The feature that stands out at this site is an arginine on a helix, a positive charge in a neighbourhood rich in glutamates. It belongs to the target, a plasmid stabilization protein from Planctomycetia, and the binder is a nanobody.

Target sequence (possibly one domain of the protein): MKPTTLHEDAEAELCQALEYYAGQRPGLDGEFRREFEEALKRIRENPLTYAVEDDDGVRYCPLRRFPYTLVYVDLNDCVWVAAMAHQHRRPRYWAIRRPSV
Starting nanobody sequence: QVQLQESGGGSVQAGGSLRLSCVASGSGISISFADWYRQAPGKQRELVAGILSSGRASYGDFVKGRFTISRDNAKNTVYLQMDSLKPEDTAVYYCAAWIRISPGGSVLYWGHGTQVTVSS

Predicted complex (target, then binder):
């Protein structure tokens, strides 16, 4: 099974979301983290679960209870998570991001 | 290369305590954030606890204050202190960590698991 990798800005977005939900209600950050990990499991076990929406190979895995989507690409050597995108961000704001070498 | 290794599991009587360790080894690496999971026979793997790079911790509902996650960044190690153990806590415990190897991102690694057995 190929590795799963996370762009540094996607990591920052995840951490910001976790801090936000921790401040909203005790335990809500744990619920968010669980949904993030469940989404990662889905795309790791079957990267093709979500269809490509554009010509660039990008796929979108929405979280169930939270207004966030994992933006990812199924590359030959990894599953690359480009963004943990809040639904109110501008479409494709992450499009300049590139995987690490 | 990069490896995660859990340790500290074993057998203990109900009401006892164990401290699990997860050590990340490799040249020039650091832990971004990490989680502990557990899986009992015939059950799905479940999140026990998580810790951010800031040190902020979160816990599964079943923990109810009995477990504490912590980290020592200088040792690239994450800990799970488990107190007031119950037979229901019997499971294999897994460490999962996002490891920064180079600038630009992190990679998810899983440990091999450590068995915890709590007898009545």

Numbering simply runs along each chain as shown, so the nanobody numbers are not from an antibody scheme. Structures and outcomes alike are computed: a model generated the interfaces, and binding was predicted by scoring them, not measured.

That arginine is target Arg33. In the starting model, binder Asp35 forms a salt bridge with it, Gly50 reaches it through a backbone hydrogen bond, and Leu47 rests against it. Asp35 also sits near target Glu37, a like charge. Binder Trp98 fills a greasy patch made by target Leu6, Phe36 and Leu40, with Thr4 and Thr5 alongside. Binder Arg100 pairs with target Glu11, and Arg56 with target Glu19. In CDR3, Gly104, Ser106 and Leu108 make backbone-to-backbone hydrogen bonds with target Glu8, Leu6 and Thr4, so the loop lies along the target's edge strand.

Each candidate below is built on the parent, meaning the best design so far.

### Candidate 1: Val107Thr

Affinity of the binder for the target following Val107Thr, with the starting design as reference, is predicted to increase. This candidate becomes the parent. Residue 107 is in CDR3, and both the old valine and the new threonine pack against target Thr5. The likely benefit is that threonine puts a polar group beside a polar neighbour at little cost in size. The model also gains a backbone hydrogen bond from binder Ala34 to target Arg33.

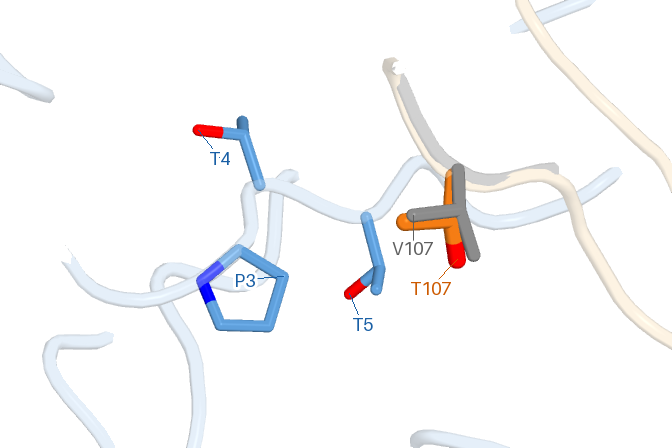
Close-up of Val107Thr near target Pro3, Thr4 and Thr5, with the old side chain gray, the new one orange and the target's residues blue. Only one of the repeated predictions is pictured each time, with dashes for its possible hydrogen bonds; a bond that most other predictions lack is treated as absent in the text.

### Candidate 2: Pro103Arg

Curator note: with Pro103Arg in place, the binder plausibly binds the target worse, by prediction, and the parent stays. Pro103, in CDR3, only grazes target Ser100, and Arg103 finds no steady partner at all. Next door, Gly104 loses its backbone pairing with target Glu8, although Leu52 now packs on Glu19. A plausible reading is that a long, charged side chain without a partner disturbs the loop here.

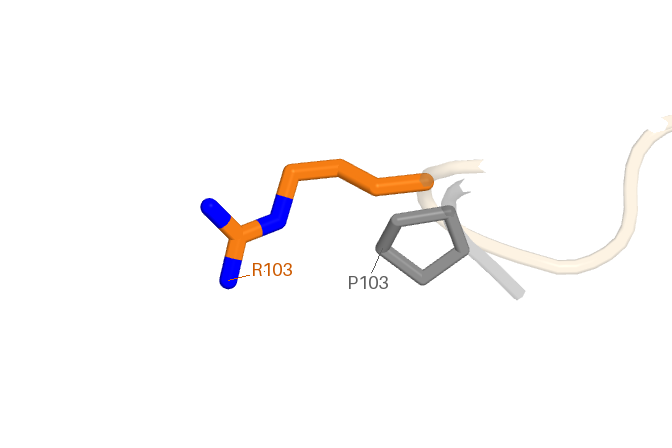
Close-up of Pro103Arg, where no target residue is close enough to be drawn.

### Candidate 3: Phe33Trp

Model output for Phe33Trp: strongly impaired predicted binding to the target. The parent is unchanged. In CDR1, Phe33 touches target Leu6, Glu11, Leu14 and Arg33. Trp33 keeps Leu14, picks up Phe36 and loses the other three. Tryptophan is probably too bulky to settle where phenylalanine did.

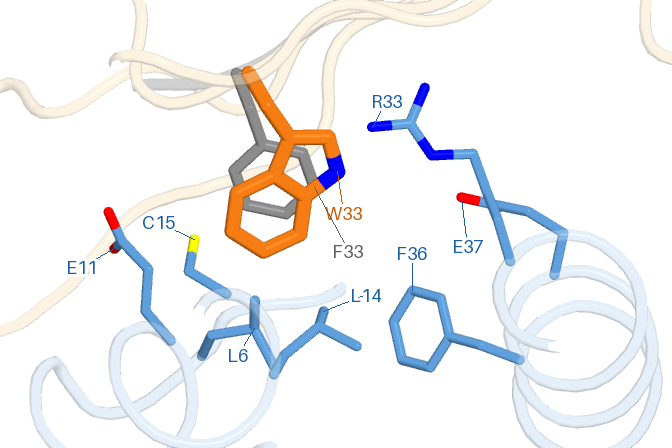
Close-up of Phe33Trp with target Leu6, Glu11, Leu14, Cys15, Arg33, Phe36 and Glu37.

### Candidate 4: Ser32Ala + Phe33Leu + Ser54Thr

Following Ser32Ala + Phe33Leu + Ser54Thr, the affinity of the binder for the target is predicted to increase relative to the parent, so all three mutations carry forward. Ala32 swaps a hydrogen bond to target Glu11 for packing against it. Leu33 is smaller than phenylalanine and keeps only Leu14. Thr54, in CDR2, still hydrogen-bonds to Glu19, and nearby Leu52 now packs on Glu19 too. Fewer contacts but a better prediction: the contact list doesn't explain this one, and the three mutations can't be separated.

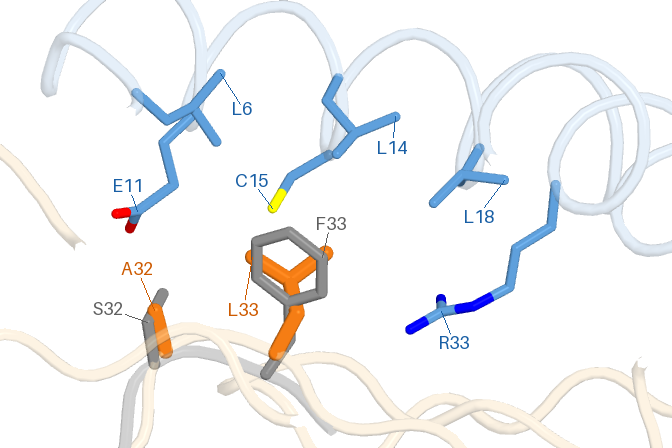
Close-up of Phe33Leu and Ser32Ala with target Leu6, Glu11, Leu14, Cys15, Leu18 and Arg33.

### Candidate 5: Leu52Phe

Curator note: with Leu52Phe in place, the binder plausibly binds the target much worse, according to the model. The parent stays. Leu52, in CDR2, packs on target Leu18 and Glu19. Phe52 holds Leu18 and reaches Cys15, but gives up Glu19, and the Ala34 backbone hydrogen bond to Arg33 disappears as well. The larger aromatic ring probably doesn't fit without displacing its surroundings.

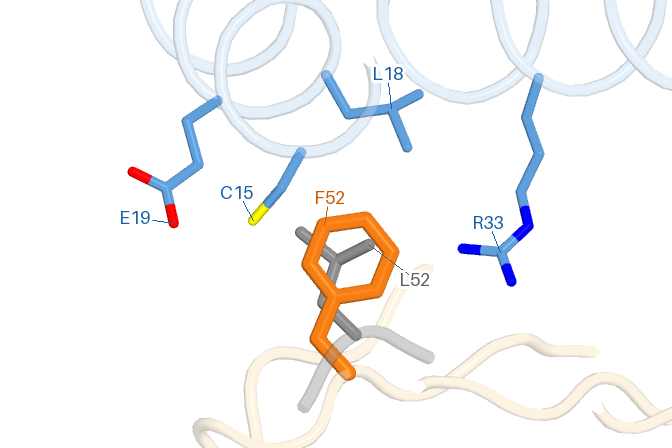
Close-up of Leu52Phe with target Cys15, Leu18, Glu19 and Arg33.

### Candidate 6: Leu108Met

Model output for Leu108Met: impaired predicted binding to the target. The parent is kept. Residue 108, late in CDR3, is recorded only through its backbone pairing with target Thr4, and Met108 preserves that. The contacts therefore offer no explanation.

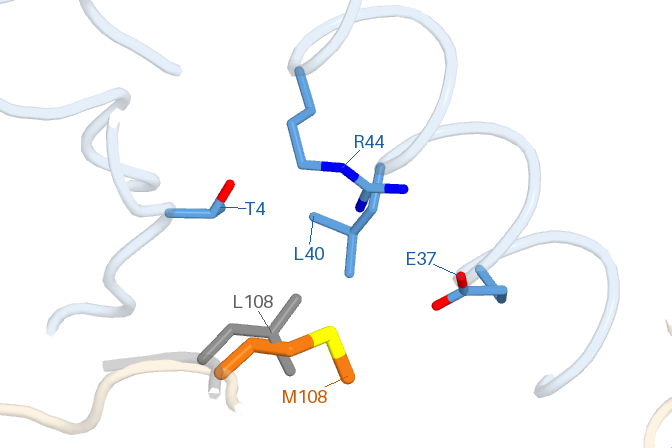
Close-up of Leu108Met with target Thr4, Glu37, Leu40 and Arg44.

### Candidate 7: Leu33Phe + Gly105Glu + Thr107Ala

Affinity of the binder for the target following Leu33Phe + Gly105Glu + Thr107Ala, with the parent as reference, is predicted to decrease sharply. Nothing carries forward. Phe33 regains Leu6 and Glu11 beside Leu14. Glu105, replacing a glycine that hardly meets the target, hydrogen-bonds to Thr5, Trp80 and Ser100. Ala107 has only slight contact with Thr4 and Thr5. Alanine's smaller, nonpolar side chain may cost something, but the drop can't be assigned to any one of the three, and the new contacts clearly don't rescue it.

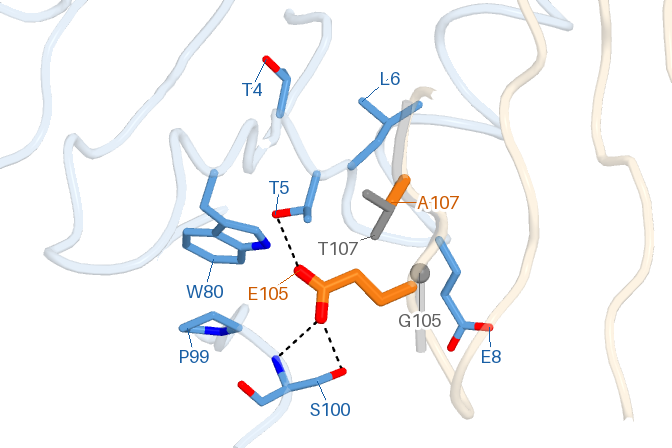
Close-up of Gly105Glu and Thr107Ala with target Thr4, Thr5, Leu6, Glu8, Trp80, Pro99 and Ser100.

### Candidate 8: Arg56Ser

Curator note: with Arg56Ser in place, the binder plausibly binds the target about the same, as modelled. The parent is retained. Arg56, in CDR2, packs on target Glu19 and Ala22 and forms a salt bridge with Glu19. Ser56 is too short and uncharged to replace that, and it has no steady contact. The inference is that this salt bridge contributes little to the prediction.

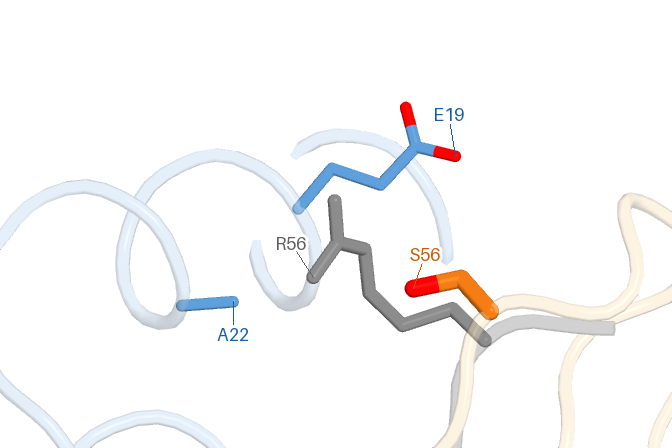
Close-up of Arg56Ser with target Glu19 and Ala22.

### Candidate 9: Thr54Val + Ser106Arg + Leu108Phe

Model output for Thr54Val + Ser106Arg + Leu108Phe: severely impaired predicted binding to the target. The parent stays. Before the change, Thr54 hydrogen-bonds to Glu19, Ser106 pairs with Leu6 through the backbone and also hydrogen-bonds to Glu11, and Leu108 pairs with Thr4. The model can't place the triple mutant reliably, so there are no new contacts to read. Valine's side chain can't hydrogen-bond to Glu19, which may be part of the loss, but the shares remain unknown.

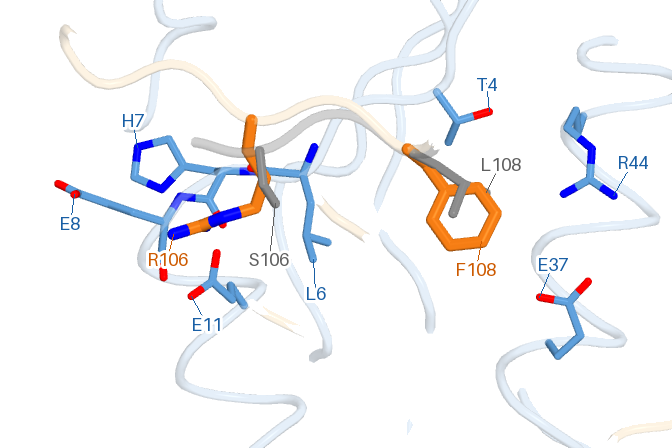
Close-up of Ser106Arg and Leu108Phe, laid onto the earlier design's pose, with target Thr4, Leu6, His7, Glu8, Glu11, Glu37 and Arg44.

### Candidate 10: Leu33Pro + Arg100Phe + Gly104Ser

Following Leu33Pro + Arg100Phe + Gly104Ser, the affinity of the binder for the target is predicted to fall far below the parent's, and the parent remains. The mutations replace a leucine that packs on Leu14, an arginine in a salt bridge with Glu11, and a glycine paired through its backbone with Glu8. Again the model settles on no dependable arrangement. Phenylalanine has no charge to offer Glu11, a likely contributor, though the trio isn't separated.

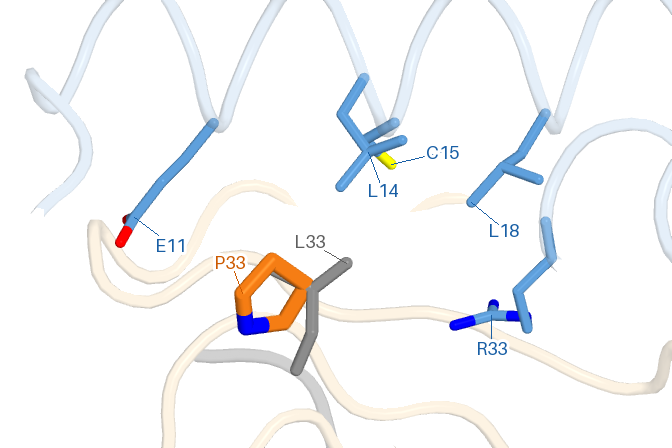
Close-up of Leu33Pro with target Glu11, Leu14, Cys15, Leu18 and Arg33.

### Candidate 11: Leu108Phe

Curator note: with Leu108Phe in place, the binder plausibly binds the target worse, in the model's estimate. The parent stays. This is one of candidate 9's mutations on its own, so it is predicted to be harmful by itself, though less so than that trio. Phe108 keeps the backbone pairing with Thr4, and as with methionine, the contacts don't show why it loses.

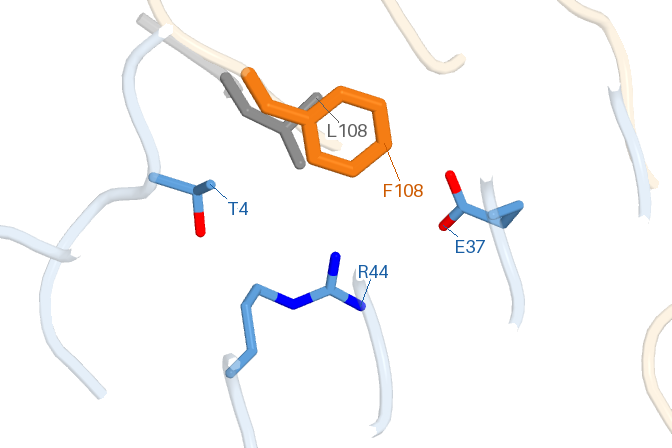
Close-up of Leu108Phe with target Thr4, Glu37 and Arg44.

### Candidate 12: Ala32Ser + Leu33Phe + Pro103Ser

Model output for Ala32Ser + Leu33Phe + Pro103Ser: strongly impaired predicted binding to the target. The parent is unchanged. Ser32 recovers the hydrogen bond to Glu11, and Phe33 recovers Leu6 and Glu11. Ser103 barely meets Glu8, while Gly104 loses its backbone pairing with that same residue, as it did with Arg103. Losing that pairing may matter, but the mutations arrive together.

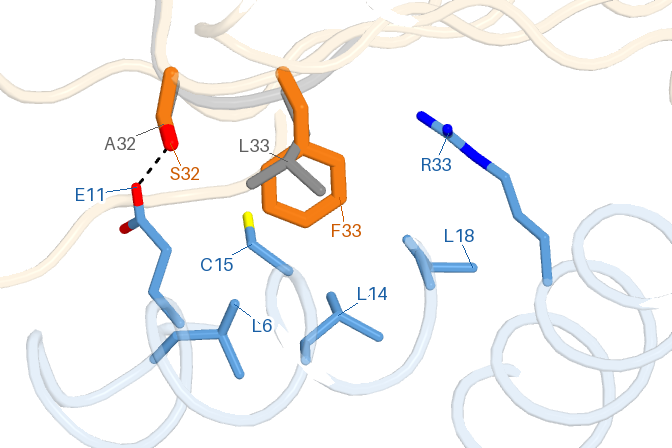
Close-up of Leu33Phe and Ala32Ser with target Leu6, Glu11, Leu14, Cys15, Leu18 and Arg33.

### Candidate 13: Leu33Phe + Ala57Thr + Thr107Val

Affinity of the binder for the target following Leu33Phe + Ala57Thr + Thr107Val, with the parent as reference, is predicted to decrease. The parent holds. Phe33 again adds Leu6 and Glu11, Thr57 stays at the fringe of Asp29 just as alanine did, and Val107 still packs on Thr5. Elsewhere, Ala32 and Ser106 lose their contacts with Glu11, and Leu52 loses Glu19. Val107 undoes candidate 1's gain, which probably accounts for part of the drop.

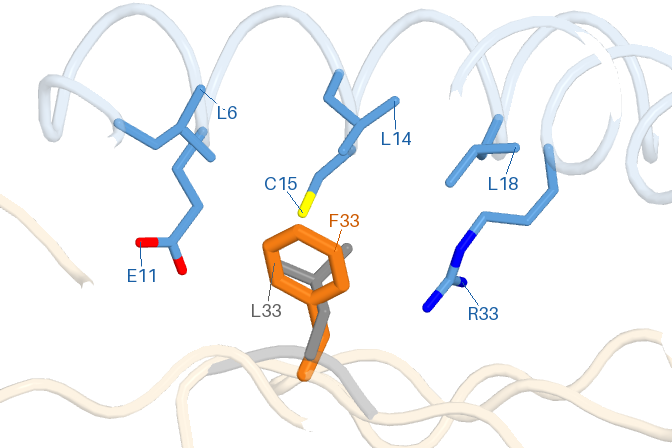
Close-up of Leu33Phe with target Leu6, Glu11, Leu14, Cys15, Leu18 and Arg33.

### Candidate 14: Leu52Ile

Curator note: with Leu52Ile in place, the binder plausibly binds the target better, by prediction, and it becomes the parent. Ile52 trades Leu18 for Cys15 and keeps its packing on Glu19. Ser58 also gains a hydrogen bond to target Asp29. Isoleucine is as greasy as leucine and about the same size but differently shaped, which seems to suit this spot.

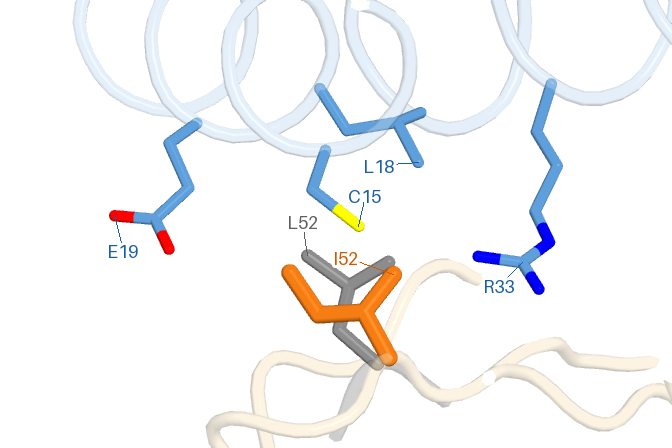
Close-up of Leu52Ile with target Cys15, Leu18, Glu19 and Arg33.

### Candidate 15: Leu33Phe + Ser58Phe + Tyr59Asn

Model output for Leu33Phe + Ser58Phe + Tyr59Asn: impaired predicted binding to the target. The parent stays. Leu33 now packs on Glu11, Leu14 and Cys15, and Phe33 exchanges Cys15 for Leu6. Phe58 packs on Leu18 and Asp29 but can't hydrogen-bond to Asp29 through its side chain, a plausible cost. Asn59 loses a faint contact with Gly30. Gly105 gains a backbone hydrogen bond to Ser100, while Ala32's packing and Ala34's bond to Arg33 vanish. No single mutation can be blamed.

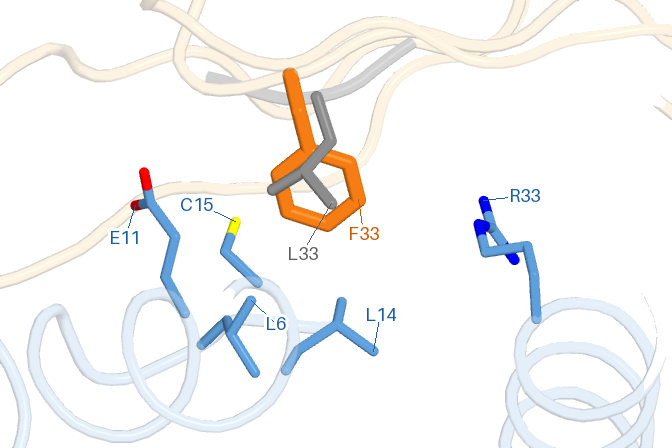
Close-up of Leu33Phe with target Leu6, Glu11, Leu14, Cys15 and Arg33.

### Candidate 16: Leu33Phe + Ile52Leu + Thr54Ser

Following Leu33Phe + Ile52Leu + Thr54Ser, the affinity of the binder for the target is predicted to decrease greatly against the parent, which is kept. Phe33 makes its usual contacts with Leu6, Glu11 and Leu14. Leu52 returns to Leu18 and loses Glu19, Ser54 keeps its hydrogen bond to Glu19, and Ser58 loses Asp29. Reversing candidate 14 likely explains some of the fall, but not its full size.

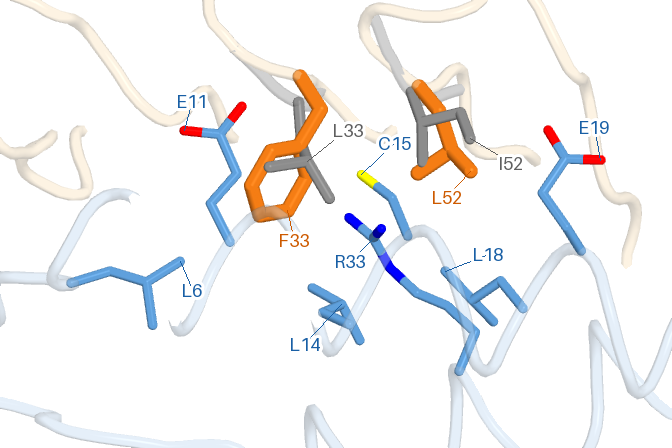
Close-up of Leu33Phe and Ile52Leu with target Leu6, Glu11, Leu14, Cys15, Leu18, Glu19 and Arg33.

### Candidate 17: Thr107Lys

Affinity of the binder for the target following Thr107Lys, with the parent as reference, is predicted to decrease, so the parent stands. Lys107 packs on Pro3 as well as Thr5, and Gly104 gains a backbone hydrogen bond to Ser100. Even so, lysine's positive charge has no acidic partner among its contacts, which may outweigh the extra packing.

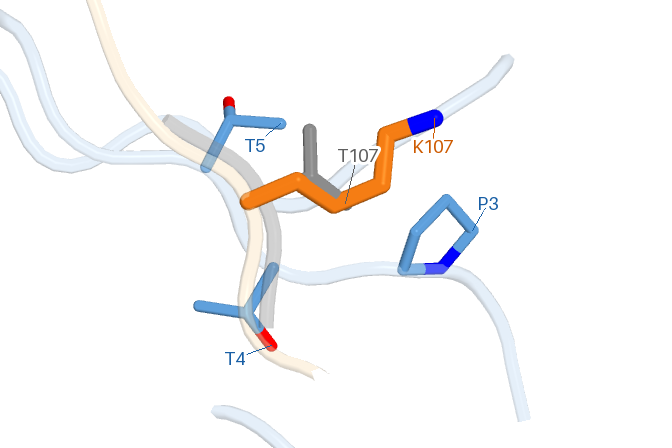
Close-up of Thr107Lys with target Pro3, Thr4 and Thr5.

### What this target wants from a binder

The best design is candidate 14, which carries Ser32Ala, Phe33Leu, Leu52Ile, Ser54Thr and Val107Thr. It is predicted to bind far better than the starting nanobody.

Final nanobody sequence: QVQLQESGGGSVQAGGSLRLSCVASGSGISIALADWYRQAPGKQRELVAGIISTGRASYGDFVKGRFTISRDNAKNTVYLQMDSLKPEDTAVYYCAAWIRISPGGSTLYWGHGTQVTVSS

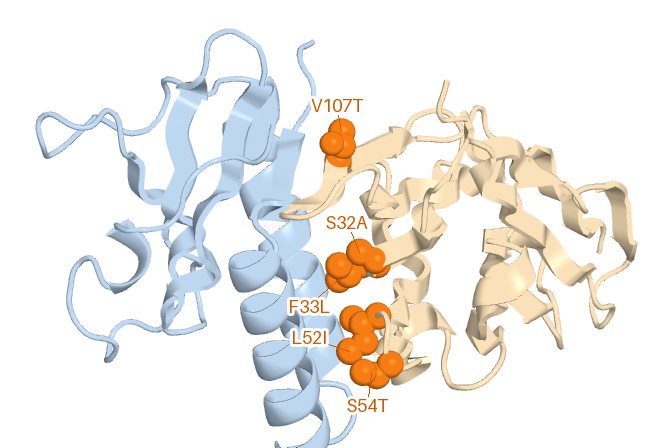
The whole final complex, with the target pale blue, the binder pale orange and the side chains that differ from the start shown as orange spheres.

The clearest lessons come from mutations tried alone. At 52, the predictions favor isoleucine over leucine, and disfavor phenylalanine strongly. At 107, they favor threonine over valine or lysine: small, polar and uncharged. At 108, keep leucine, since methionine and phenylalanine both lose for reasons the contacts don't reveal. At 103, keep proline rather than arginine. Position 56 is forgiving, as serine does about as well as arginine.

Position 33 needs more caution. Tryptophan is predicted to be poor there, and leucine arrived in a successful trio. Every return to phenylalanine did worse despite touching more of the target, but always alongside other mutations. The same caution covers Ala32 and Thr54, which were never tested alone.

The rest of the framework is worth preserving, though it is less directly tested. Trp98 fills the greasy patch, Asp35 answers target Arg33, Arg100 answers Glu11, and the backbone of 104, 106 and 108 follows the edge strand. Changes at 100, 104 and 106 appeared only in combinations that fared very badly. Overall, the predictions favor compact side chains that fit and an undisturbed CDR3, and they warn against bulky aromatics at 33, 52 and 108, and against counting contacts as though each one were a gain.